# Side-chain changes in a minibinder against an Anaplasma alanyl-tRNA synthetase domain protein

A lysine on an exposed strand of the target, paired with acidic binder side chains, marked one end of the site. The target was an alanyl-tRNA synthetase domain protein from Anaplasma phagocytophilum, and the binder was an 89-residue minibinder. All structures and outcomes here were computed, not measured.

Target sequence: MIFCNFCNDSELVKSKEVAISTTDGKRTTFIVGVGESAIKRIKATDIVKALQQIQGKGGGNASIARASLPSEYSAKAAEIIRQTVIDAIQNSGA

Starting design: MSEEEYRFILYEAIEMFGKEILSQLKKHKTLDVMVFLETKDDRLIHLQFEVRLKGDKIKIRVFDDKGNRLSSFEFSDEEIELFKKLAQQ

Predicted complex (target, then binder):
């Protein structure tokens, strides 16, 4: 199978940010990755650091970071991640 | 966006994590994957993927940021092998 009719068309995507989550019922772990072209605007550690306000614990580097938090906060964590990404894109502007 | 485009987006998203993503999927059977794509015309595309391991199959559901289902599909055997190779990086 060849990857996609959408193709690696350079006109469509310039950067990506990804968060993966899993849960054991008590704690949810987020693993955050930031693509190479996005690192100059946002680092994975910045996203994980934003989760500290809801008991996020963890760390990493600019490309990949993880945080663990109580599962009751999983929805709020997803919202914080989304807003952190949006804010970084808007602040880097143009 | 087509099913083929969703497959490609998910594939690129999981390659960022190497072997960690396969380990998590095997352990928990389900991953939630949140993907943000910044387009060259300055749009932000936000997708949610539910990745489920059921037996030997990997099943995918795709949602928008409001929870509406956009697509669902399964990885083929060929795609599973590609996923395993990427997860080892």

The binder's first strand paired with the target backbone from K14 to S21, while its first helix covered target V18, I20 and I31. Each design was made from and compared with the reference, the best design so far.

## I21M

Our model suggested that I21M enhanced recognition of the target, and this design became the reference. Both side chains rested against target I20 from the first helix, where flexible methionine may have fitted more easily. Elsewhere, binder E12 and E15 gained polar contacts with target K16, and binder F17 reached target I64.

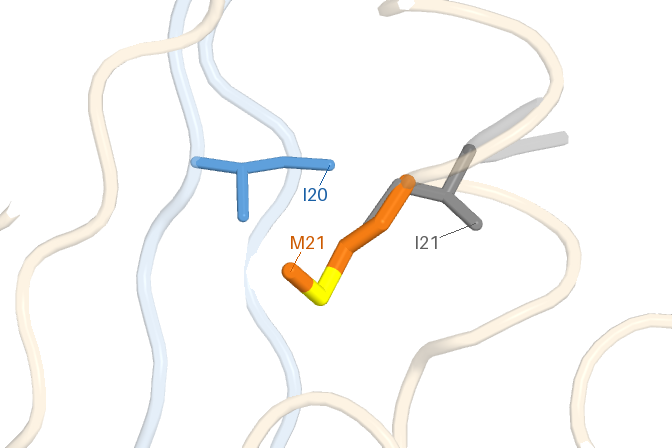
I21M beside target I20, with the old side chain gray, the new one orange and target residues blue. Only one of the repeated predictions is pictured each time, with dashes for its possible hydrogen bonds; the text follows the consensus of the predictions, so the two can differ.

## E38W

Given E38W, the design was expected to fall far short of the reference in binding. On the binder's first strand, E38 had formed salt bridges with target K14 and R41 and a side-chain hydrogen bond to S15. Tryptophan kept the backbone pairing and touched target I89, but this apparently could not replace the lost polar interactions.

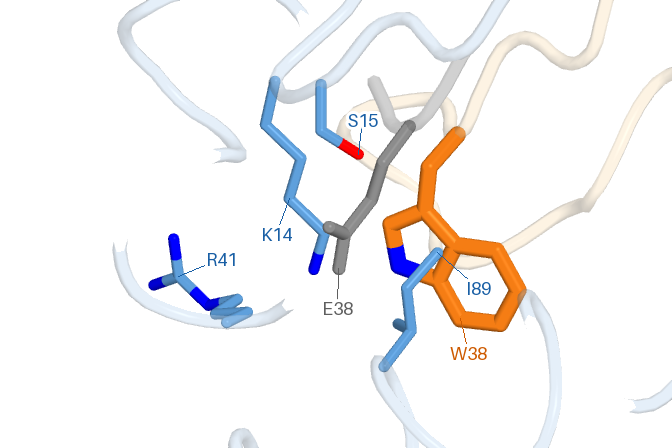
E38W with target K14, S15, R41 and I89.

## E38F

Relative to the reference, E38F was predicted to bind far worse. Phenylalanine also preserved the backbone pairing and met target I89, while losing the salt bridges and side-chain hydrogen bond. A smaller aromatic ring seemed no better suited to this positively charged patch.

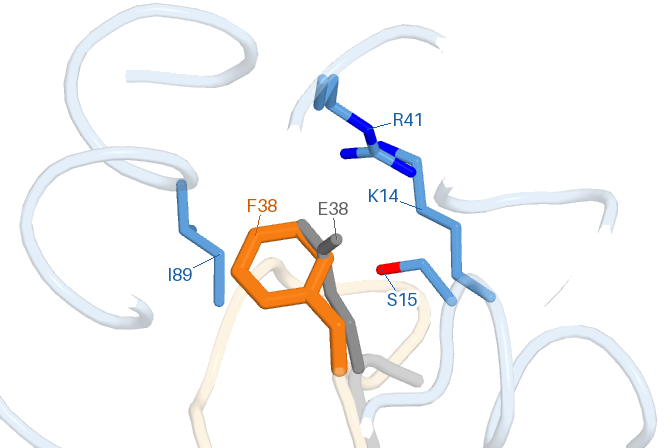
E38F with target K14, S15, R41 and I89.

## E38D

E38D was computed to be affinity-lowering, so glutamate stayed. Aspartate retained the salt bridges, which may explain why it cost less than the aromatics. Being shorter by one carbon, it lost the side-chain hydrogen bond to target S15 and the packing against K14, suggesting that reach mattered alongside charge.

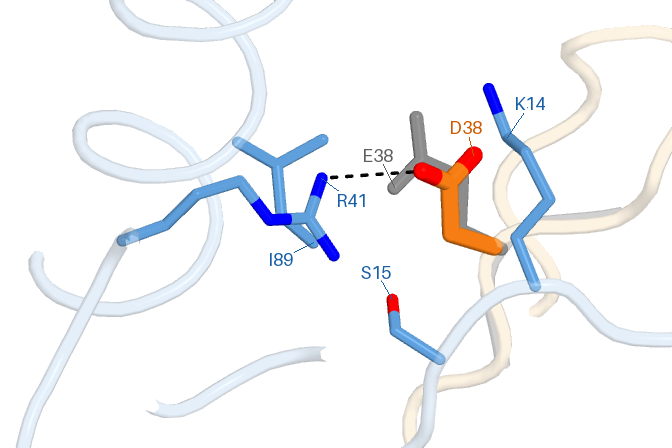
E38D with target K14, S15, R41 and I89.

## F8N

Our model suggested that F8N hindered recognition, and the change was dropped. In the reference, this first-helix phenylalanine lay against target F6 and C7, whereas asparagine reached only F6. The small polar amide probably covered that nonpolar surface less well.

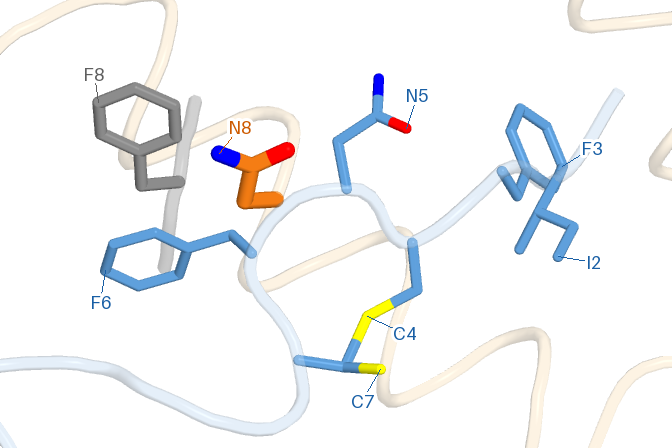
F8N beside target residues I2 through C7.

## T39M

Given T39M, the design was expected to surpass the reference in binding, and it was carried forward. Threonine, on the binder's first strand, had only grazed target L12 and K14. Methionine settled against target L12 and V13, plausibly burying more hydrophobic surface with its longer chain.

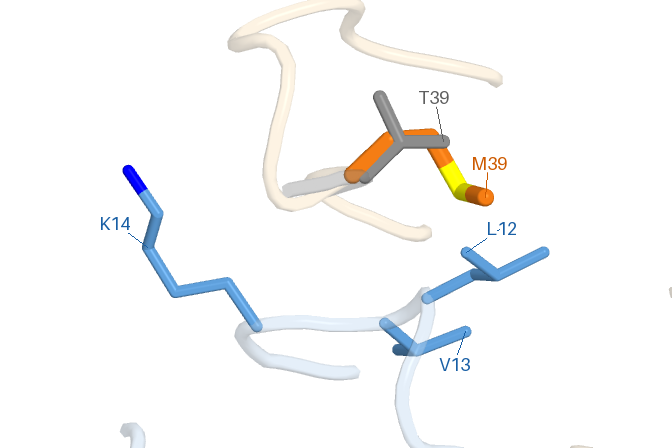
T39M with target L12, V13 and K14.

## E38A and F83L

Relative to the reference, E38A with F83L was predicted to bind far worse. Alanine kept the backbone pairing but lost the salt bridges to target K14 and R41 and the side-chain bond to S15. Binder position 83, in the second helix, had no lasting target contact before or after. E38A was thus the likelier cause, although it was not isolated.

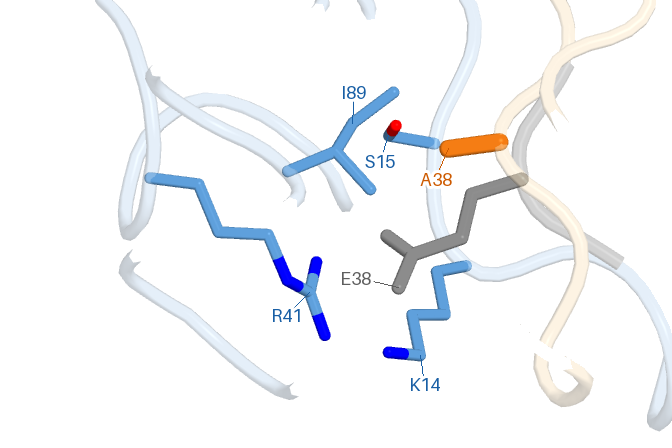
E38A with target K14, S15, R41 and I89.

## Q24W and D32N

Q24W with D32N was computed to be affinity-enhancing, and both entered the reference. In the first helix, glutamine had touched target T22 and I31; the broad tryptophan ring extended this to I20, S21 and T29. Binder position 32 kept its backbone bond to target S21, and binder T30 gained one to target T22. Wider packing offered a plausible explanation, but neither change was tested alone.

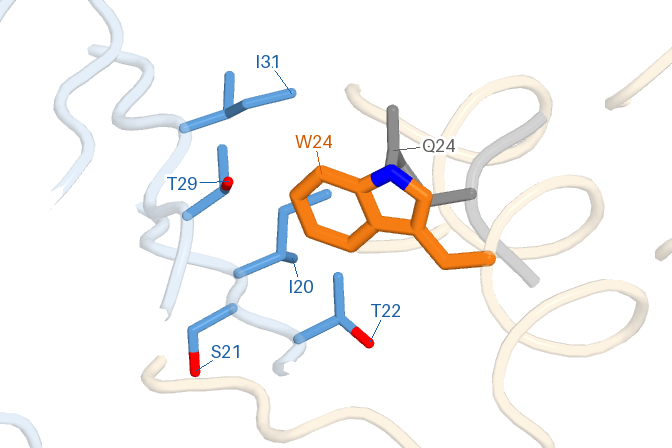
Q24W with target I20, S21, T22, T29 and I31.

## W24Y and F36Y

Our model suggested that W24Y with F36Y hindered recognition, and neither was kept. The smaller ring at binder position 24 no longer reached target S21 or T29. On the first strand, Y36 retained phenylalanine's contacts with target E17, R82 and V85. Either reduced coverage or a poorly accommodated hydroxyl could have been responsible.

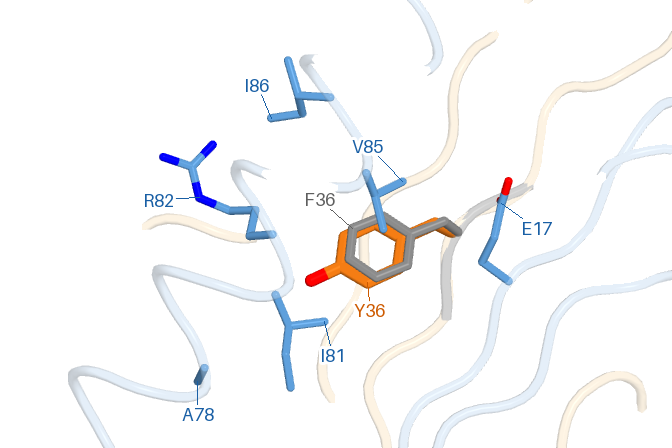
F36Y with target E17, A78, I81, R82, V85 and I86.

## E4N

Given E4N, the design was expected to roughly equal the reference in binding, and it was not adopted. Neither residue, early in the first helix, held a stable contact with the target, which probably made the charge dispensable.

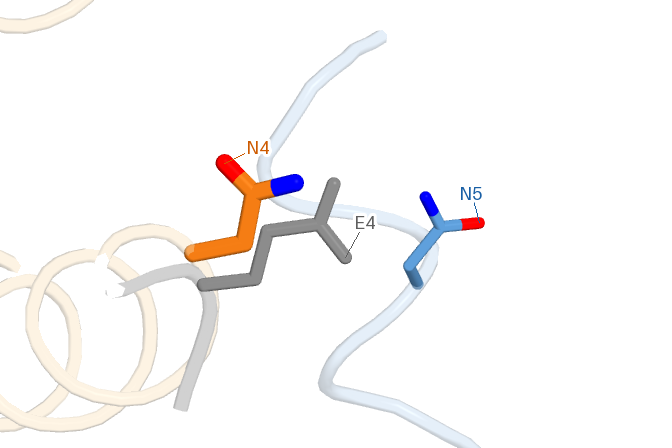
E4N with target N5.

## L37M

Relative to the reference, L37M was predicted to bind about the same, and leucine stayed. Both side chains lay against target V13 and K16 from the first strand, consistent with an even exchange of similarly sized nonpolar groups. Binder E38 lost its side-chain bond to target S15 without evident cost, so that bond alone seemed not to be decisive.

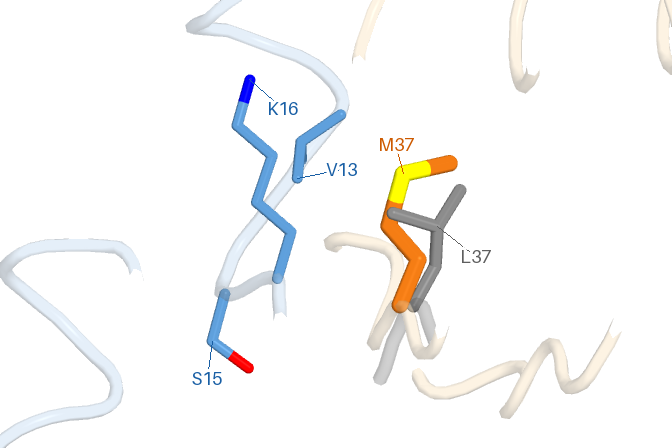
L37M with target V13, S15 and K16.

## E5Q and N32E

E5Q with N32E was computed to be affinity-preserving, leaving the reference unchanged. Binder position 5, in the first helix, went from no stable contact to brushing target D9. Position 32 on the binder's first strand still bonded to target S21 through its backbone, an interaction that depends little on the side chain.

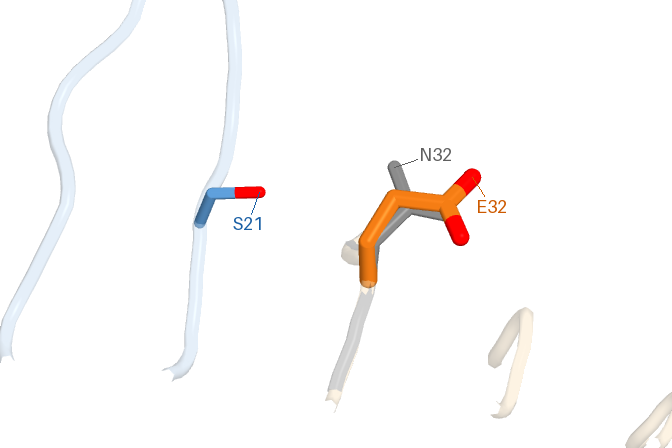
N32E with target S21.

## L31V and H46E

Our model suggested that L31V with H46E had little effect on recognition, and neither was retained. Binder position 31 remained at the fringe of the interface. On the second strand, E46 kept histidine's packing against target R82 and added a salt bridge, while binder M34 lost contact with that arginine. Binder E12 and E15 also lost polar contacts with target K16, so gains and losses may have cancelled.

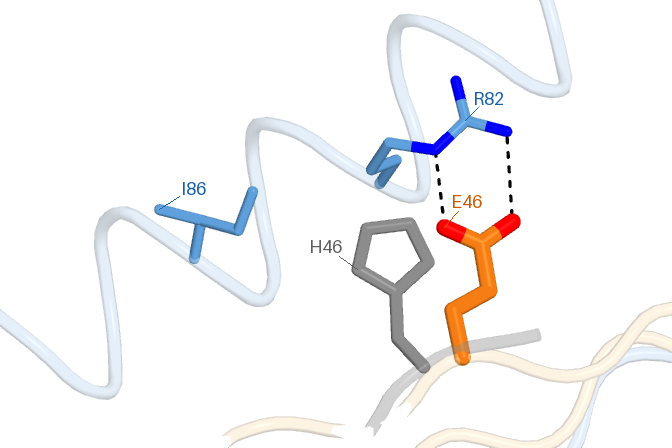
H46E with target R82 and I86.

## L31V

Given L31V alone, the design was expected to match the reference in binding, and leucine again stayed. This first-strand leucine had skimmed target S21 and T22, and valine lay just as loosely by I20 and S21. The result implied that H46E had also been roughly neutral.

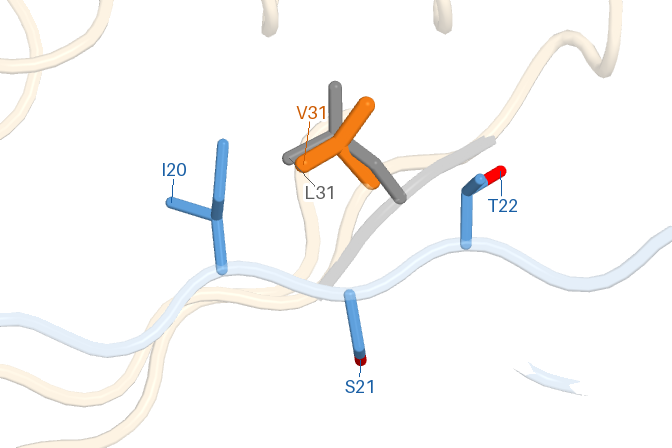
L31V with target I20, S21 and T22.

## F17A and E38D

Relative to the reference, F17A with E38D was predicted to bind worse. From the first helix, F17 had covered target V18, I20, I31, V32, G33 and I64, whereas alanine reached only I20. Aspartate kept the salt bridges but lost the side-chain bond to target S15. Because E38D had already been unfavorable alone, the cost of removing the ring remained unresolved.

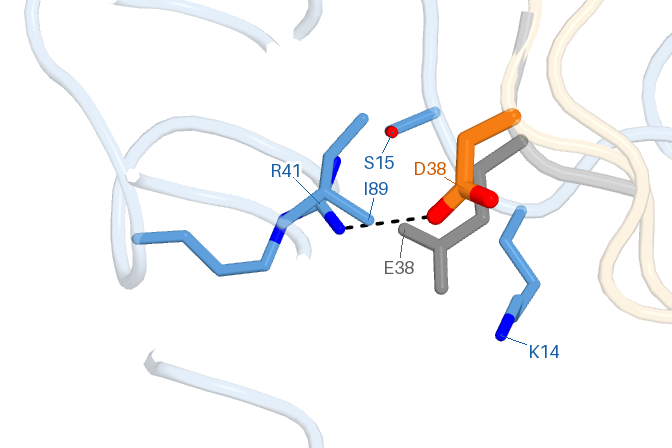
E38D with target K14, S15, R41 and I89.

## W24F and E38Y

W24F with E38Y was computed to be strongly affinity-lowering, and the reference stood. Phenylalanine kept most of tryptophan's packing but missed target T29. Tyrosine lay against target K14, R41 and I89 without forming salt bridges. The loss resembled those from other aromatics at binder position 38, although W24F may have contributed.

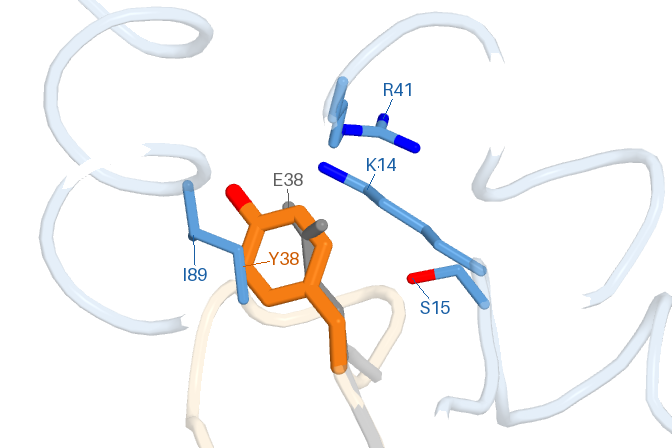
E38Y with target K14, S15, R41 and I89.

## The design carrying I21M, Q24W, D32N and T39M

The best design overall combined I21M, T39M, Q24W and D32N. It was predicted to bind far better than the start, and its interface was modelled with confidence.

Final design: MSEEEYRFILYEAIEMFGKEMLSWLKKHKTLNVMVFLEMKDDRLIHLQFEVRLKGDKIKIRVFDDKGNRLSSFEFSDEEIELFKKLAQQ

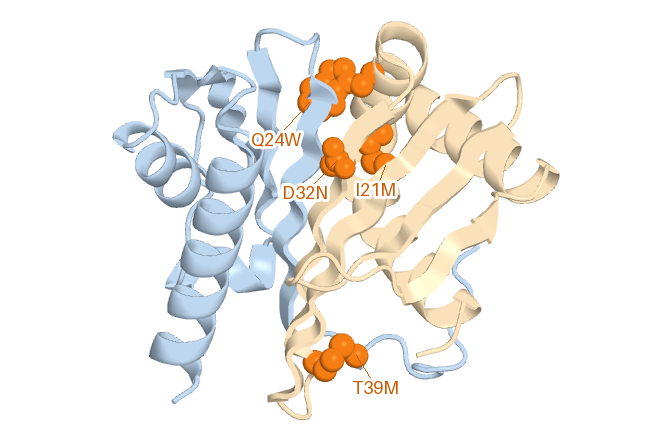
The final complex, with the target pale blue, the binder pale orange and side chains that differ from the start as orange spheres.

The predictions favored a binder strand paired along target K14 to S21, with glutamate at binder position 38 facing target K14 and R41. They also favored generous nonpolar contact: binder M21 on target I20, binder M39 on target L12 and V13, and phenylalanine over asparagine at binder position 8. Binder W24, introduced together with N32, spread across target I20 to T22, T29 and I31. Binder F17, M34 and F36 also packed broadly, although their individual contributions were not established.

The predictions argued most strongly against uncharged residues at binder position 38, and less strongly against aspartate. Smaller rings at position 24 appeared only in poorer designs, always alongside another change. The changes tried at binder positions 4, 5, 31, 37 and 46, and N32E, left predicted binding about the same, even where a new salt bridge formed.